# A nanobody against Mini-ribonuclease 3

The binder covers a largely helical surface of Mini-ribonuclease 3 from a Clostridiales bacterium, where charged side chains mingle with nonpolar ones. All structures and effects on binding are computer predictions, not measurements.

Target sequence: MESKDATQLNSLTLAFLGDAVFTLFVREKLVTEHDCKSGRLHKMASDYVCAASQARMLEGITPVLTEEEKEVARRCRNCHNPSHAKNAALSDYKKATALEGVLGFLRLTGQNERLNELMNKCTGIIDGGNGNE

Starting nanobody: QVQLVESGGGLVRTGGSLRLSCAASGSILSISPVKWYRQAPGLQREWIATIENDGRTSYASSVEGRFTGSRENEETVYLYLNNLEPEDTAVYYCEVFDFDEIDFYWGQGTQVTVSS

This is the structural model for those sequences.
Amino acid sequence: MESKDATQLNSLTLAFLGDAVFTLFVREKLVTEHDCKSGRLHKMASDYVCAASQARMLEGITPVLTEEEKEVARRCRNCHNPSHAKNAALSDYKKATALEGVLGFLRLTGQNERLNELMNKCTGIIDGGNGNE
Amino acid sequence: QVQLVESGGGLVRTGGSLRLSCAASGSILSISPVKWYRQAPGLQREWIATIENDGRTSYASSVEGRFTGSRENEETVYLYLNNLEPEDTAVYYCEVFDFDEIDFYWGQGTQVTVSS
Repeated sequence: MESKDATQLNSLTLAFLGDAVFTLFVREKLVTEHDCKSGRLHKMASDYVCAASQARMLEGITPVLTEEEKEVARRCRNCHNPSHAKNAALSDYKKATALEGVLGFLRLTGQNERLNELMNKCTGIIDGGNGNE
Repeated sequence: QVQLVESGGGLVRTGGSLRLSCAASGSILSISPVKWYRQAPGLQREWIATIENDGRTSYASSVEGRFTGSRENEETVYLYLNNLEPEDTAVYYCEVFDFDEIDFYWGQGTQVTVSS
């Protein structure tokens, strides 16, 4: 799908795809790195895919986002609730949706190298224990 | 645009203490991590602390155990600087994430000077 066509898609559609794309990436990473039962793998995956972690990921990768990717993030941040977030939990959910929207956009537009680059940075933020420089 | 004001800097002797504040209008501090950086003359900006929006904190090794961050309210975050050393002399900045713009902002800074 061409970039201009993907930017016309509903933001919920982008985040819907991005959720699956990131979950797949995380599961592939964990299976590759660990030799354990699937129940334990699901628990480990939740450390990457929960809203709080994805909010930190969005914040941590923002310095390297292109303007086009930032525009997608802005569009996706309010797809479930257009009100401004006023508490940490709601804010985390909206940030996670914005991250998933960017990943879904990159997937639909065939930007697979960029997508993998960003997903690696995302998991690295969690693996490092903090995203500080 | 977000407006950030750092304050609380000043001149203090070695071993002294200061309390810096990072203040912003609205609710941005309730939904944004606050990162503290410092920049000494002729050096690059150095990260020193992060106060997450849920209250978790982390510190650079150069200040861990001496500096403590806390949230005061929705508009103010503090950084307590204890046991200050001349090497802590710098301009201190707070940085926030502006989720509306998907970008980071910081203020003009507050000067901390530690005399021997």

Numbering is sequential along each chain, not by an antibody scheme. Each step makes one or more swaps in the binder and is compared with the reference, the best design so far.

## CDR1 and the ends of CDR3

Problem: Binder Ile31 rests on target Ser91 and makes a backbone hydrogen bond to target Lys95. What does I31D do?

Solution: Predicted affinity is essentially unchanged, and the reference stays. Aspartate keeps the bond but loses the packing, which apparently matters little.

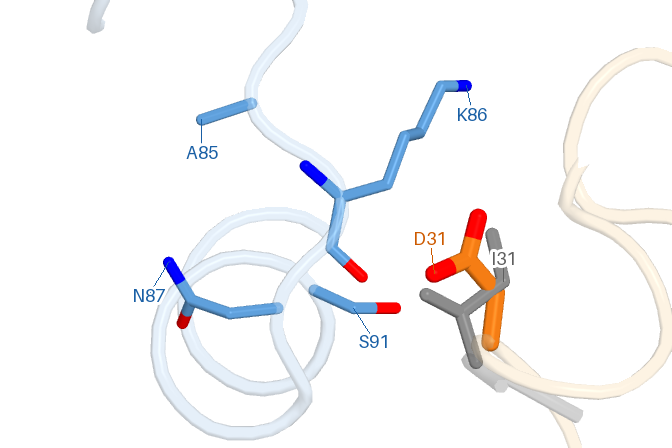
I31D near target Asn87 and Ser91, with the old side chain gray, the new one orange and target residues blue. In every panel, a dashed line is a polar contact in that particular model; a bond that most other predictions lack is treated as absent in the text.

Problem: Binder Lys35 only grazes target Gly131. How does K35T fare?

Solution: It scores far below the reference, and the model cannot place it confidently. So faint a contact does not explain the drop.

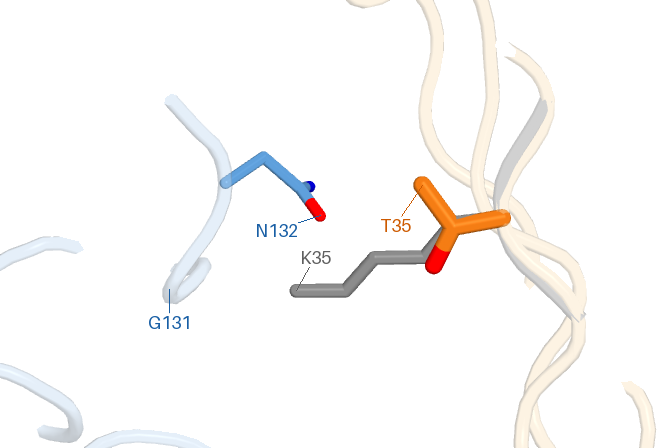
K35T laid onto the earlier pose, near target Gly131 and Asn132.

Problem: Binder Phe104 lies against target Glu59, Thr62 and Pro63. What follows from F104H?

Solution: The variant scores level with the reference and is not kept. Histidine touches the same residues and hydrogen-bonds to the target's Glu59 backbone, so a more polar ring seems acceptable.

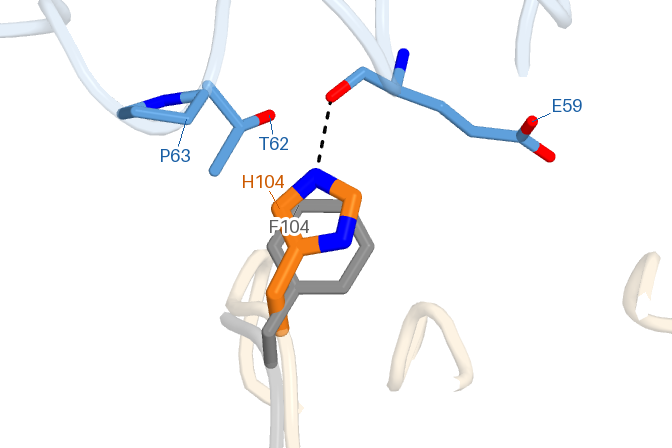
F104H beside target Glu59, Thr62 and Pro63.

Problem: Binder Glu95, at the base of CDR3, has no lasting target contact. Does E95V matter?

Solution: Predicted affinity increases, and this becomes the reference. Valine makes no steady contact either. It may suit the local beta strand better, but the contacts offer no explanation.

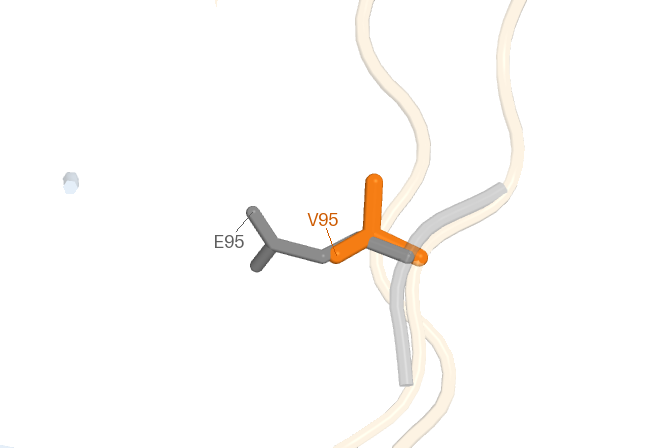
E95V, with no target residue close enough to draw.

## CDR3 and the neighboring loops

Problem: Binder Pro33 touches target Glu59. Binder Phe99 packs against target Leu58, Arg77, Lys94, Lys95 and Ala98, with a backbone hydrogen bond to Arg77. What does P33V+F99Y do?

Solution: The pair is computed to be unfavorable and is dropped. Valine still touches Glu59, but tyrosine loses Leu58, Ala98 and the bond. Its hydroxyl may fit poorly, though losing proline's rigidity could also be responsible.

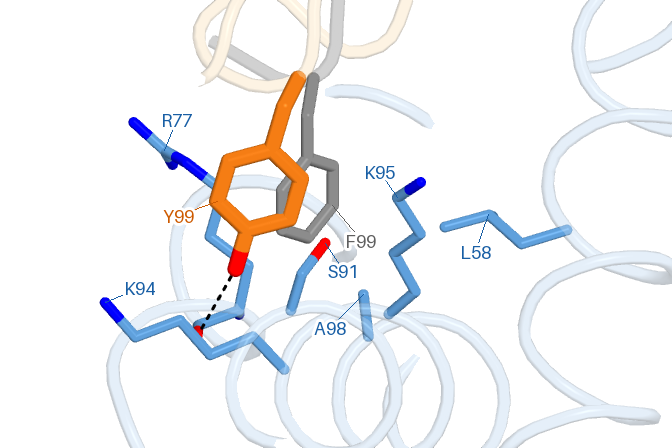
F99Y among target Leu58, Arg77, Lys94, Lys95 and Ala98.

Problem: With binder Phe99 still in that pocket, how does F99L compare?

Solution: It scores above the reference and replaces it. Leucine keeps the backbone bond and packs against target Arg77, Lys94 and Lys95, while binder Asp100 gains a salt bridge to Arg77. A smaller nonpolar group may let the loop settle better among these long side chains.

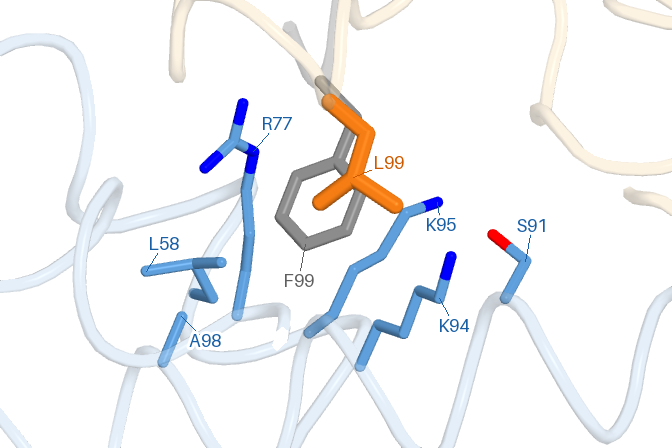
F99L among target Arg77, Lys94 and Lys95.

Problem: Binder Ile102 sits on target Ala73 and Arg74, and binder Asp103 forms a salt bridge with target Lys70. What comes of I102F+D103I?

Solution: Predicted affinity decreases sharply, so the reference stands. Phenylalanine reaches more of the target, including Leu58 and Ala98, but the salt bridge vanishes and the binder shifts. Either added bulk or lost charge could be the cause.

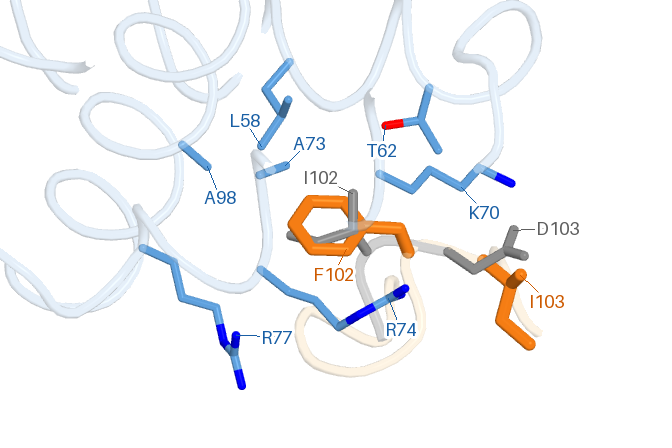
I102F+D103I near target Lys70, Ala73 and Arg74.

Problem: Binder Phe97 nestles against target Leu58, Glu59, Thr62 and Lys95. What is the effect of F97I?

Solution: The swap is computed to be strongly unfavorable, and no reliable pose emerges. Isoleucine is also hydrophobic, so the ring's broad, flat shape probably matters.

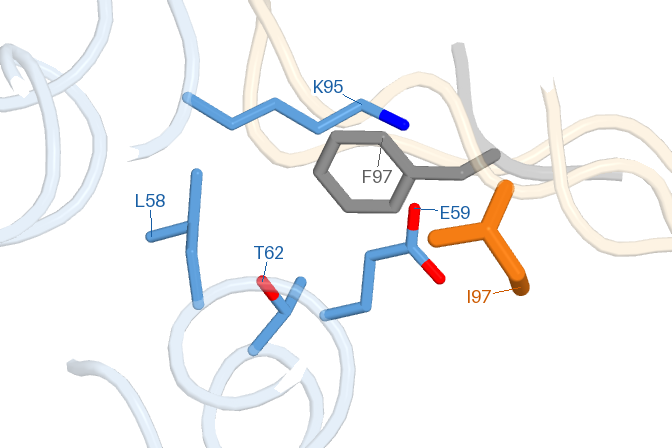
F97I laid onto the earlier pose, near target Leu58, Glu59, Thr62 and Lys95.

Problem: Binder Ser32 has no steady target contact, while binder Ile102 covers target Ala73 and Arg74. How does S32Y+I102Q fare?

Solution: Predicted affinity is much lower, with the binder's placement uncertain. Glutamine may be too polar for that patch, or tyrosine may crowd CDR1.

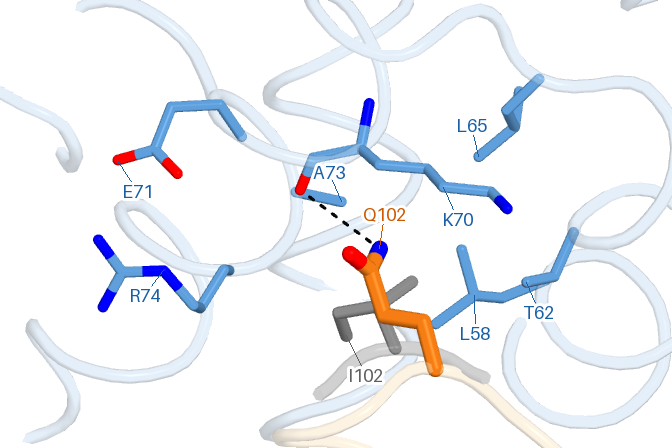
I102Q near target Lys70, Ala73 and Arg74.

Problem: Binder Leu99 meets target Arg77, Lys94 and Lys95, and binder Ile102 meets target Ala73 and Arg74. What happens with L99D+I102W?

Solution: This scores far below the reference and yields no trustworthy pose. Despite the positive neighbors, aspartate may poorly replace packing against their hydrocarbon stems; tryptophan may also be too large.

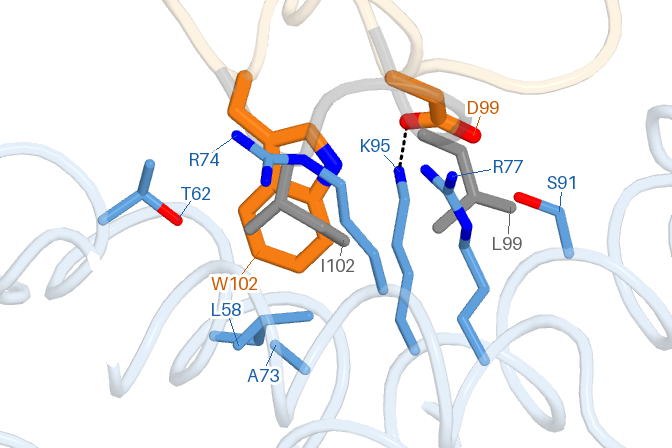
L99D+I102W near target Ala73, Arg74, Arg77 and Lys95.

Problem: Binder Arg56, in CDR2, makes no stable contact, while binder Phe97 lies on target Leu58, Glu59, Thr62 and Lys95. What does R56N+F97Q do?

Solution: Predicted affinity decreases steeply, and the model settles on no convincing pose. Losing the ring is the likelier cause, given F97I, though the swaps are not separated.

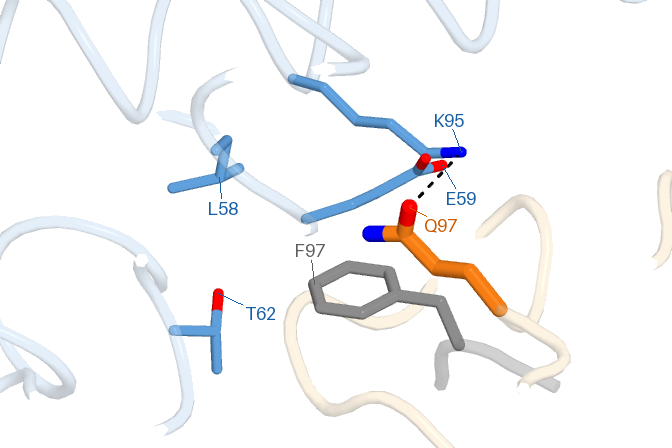
F97Q near target Leu58, Glu59, Thr62 and Lys95.

Problem: Binder Phe104 now touches target Glu59 and Pro63. How does F104S compare?

Solution: Predicted affinity is lower, so phenylalanine stays. Serine makes no steady contact, probably being too short to reach the helix in this pose.

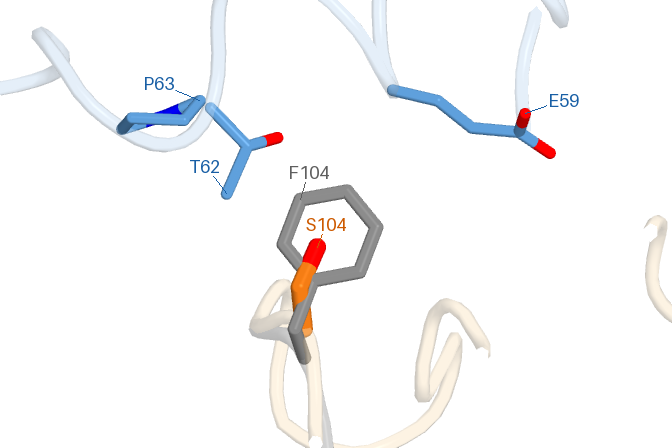
F104S near target Glu59, Thr62 and Pro63.

Problem: Binder Asp100 holds target Arg77 by a salt bridge and a backbone hydrogen bond. What does D100A change?

Solution: The computed effect is neutral, and the reference remains. Alanine merely brushes target Arg74 and Arg77, suggesting that the salt bridge contributes little.

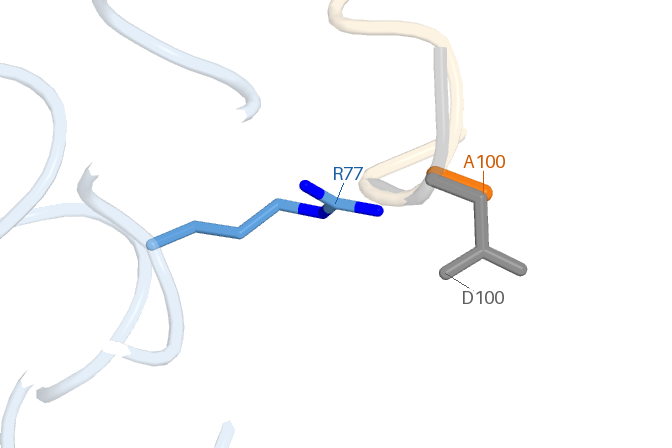
D100A beside target Arg77.

## The binder's sheet face and CDR3

Problem: Binder Thr50, in CDR2, has no regular target contact, and binder Glu101 makes a backbone hydrogen bond to target Arg74. What follows from T50Y+E101R?

Solution: The pair is computed to be favorable and becomes the reference. Tyrosine hydrogen-bonds to target Arg56 and packs against target Asn130, while binder Glu52 gains a salt bridge to that arginine. Binder Arg101 keeps the backbone bond. Tyrosine's reach plausibly helps, but neither swap is tested alone.

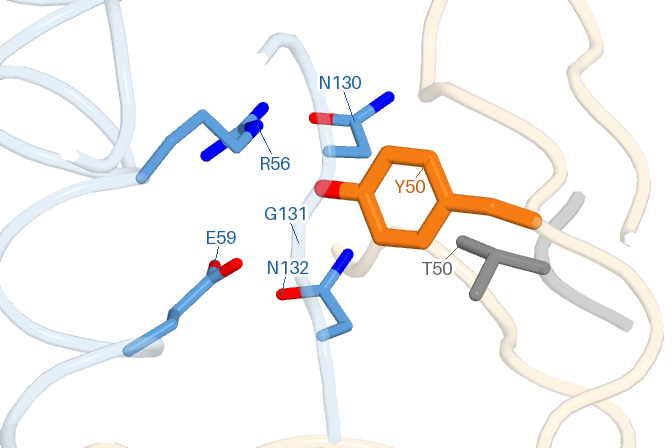
T50Y near target Arg56, Glu59 and Asn130.

Problem: Binder Leu99 packs against target Arg77, Lys94 and Lys95, and binder Asp100 pairs with that arginine. How does L99F+D100E fare?

Solution: Predicted affinity is far lower, and both swaps are discarded. Phenylalanine regains target Leu58 and Ala98, while glutamate makes a backbone bond to Arg77 but no salt bridge. The result fits the earlier preference for leucine, although glutamate may share the blame.

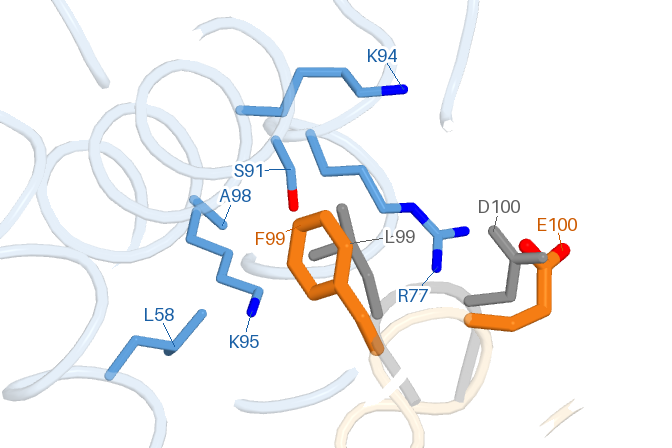
L99F+D100E near target Leu58, Arg77, Lys94, Lys95 and Ala98.

Problem: Binder Lys35 skims target Asn132, and binder Phe104 rests on target Glu59 and Pro63. What does K35S+F104S do?

Solution: Predicted affinity increases, giving a new reference. The binder shifts: its Ser35 hydrogen-bonds to target Glu59, and its Ser104 bonds to that residue's backbone and touches target Thr62. Binder Tyr37 gains bonds to the target backbone at Arg56 and Gly60, while binder Ile31 loses contacts. Since K35T and F104S each scored below earlier references, the gain probably depends on this combination and its altered pose.

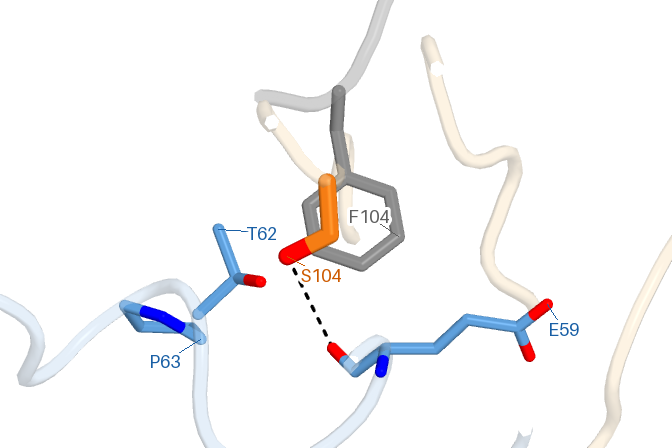
F104S near target Glu59, Thr62 and Pro63.

Problem: Binder Tyr50 leans on target Arg56, and binder Ile102 on target Lys70, Ala73 and Arg74. What is the effect of Y50F+I102L?

Solution: The variant scores far below the reference and is set aside. Both residues keep their partners, and phenylalanine adds target Glu59, but binder framework residues 42 to 44 lose their hold on target residues 129 to 131. The local contacts do not explain this loss.

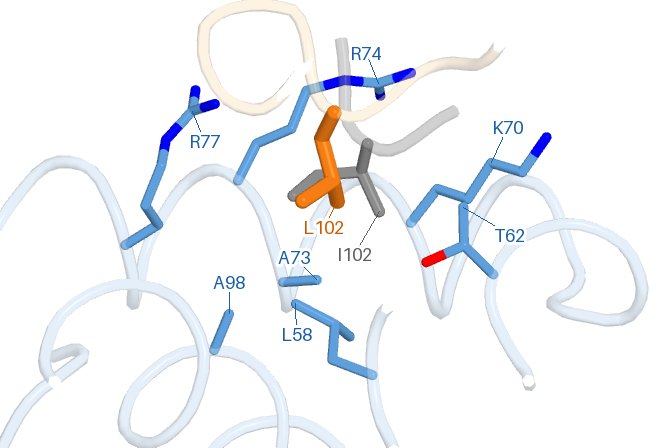
I102L near target Lys70, Ala73 and Arg74.

## What the target wants

The best design carries K35S+T50Y+E95V+F99L+E101R+F104S. It scores far above the start, and its interface is predicted with confidence.

Final nanobody: QVQLVESGGGLVRTGGSLRLSCAASGSILSISPVSWYRQAPGLQREWIAYIENDGRTSYASSVEGRFTGSRENEETVYLYLNNLEPEDTAVYYCVVFDLDRIDSYWGQGTQVTVSS

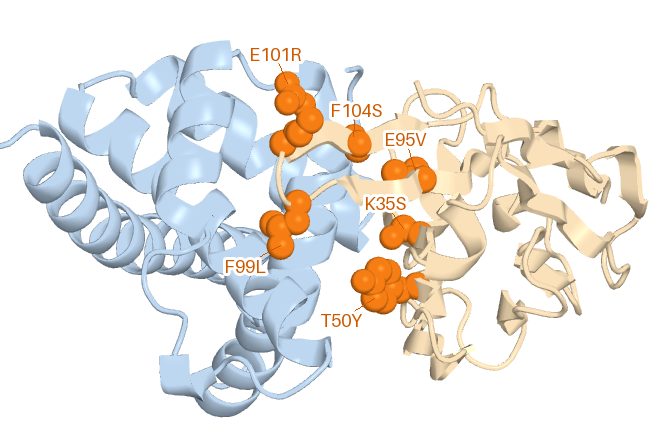
The final complex, with target pale blue, binder pale orange and changed side chains as orange spheres.

The predictions favor a nonpolar CDR3 core: binder Phe97 against target Leu58, Glu59, Thr62 and Lys95, binder Leu99 against target Arg77 and Lys94, and binder Ile102 over target Lys70, Ala73 and Arg74. Binder Asp103 pairs with target Lys70, whereas the charge at binder position 100 appears dispensable.

Around that core, they favor binder Val95, Tyr50 on target Arg56 (introduced with binder Arg101), and serines at binder positions 35 and 104 together, both bonding to target Glu59. In this pose, the framework contributes through binder Tyr37 and backbone bonds to the target's C-terminal stretch.

The predictions argue against removing the ring at binder position 97, placing a ring or acid at 99, using threonine at 35, or introducing Ser104 alone. Replacing binder Ile102 also looks risky, although it is only ever changed alongside another swap.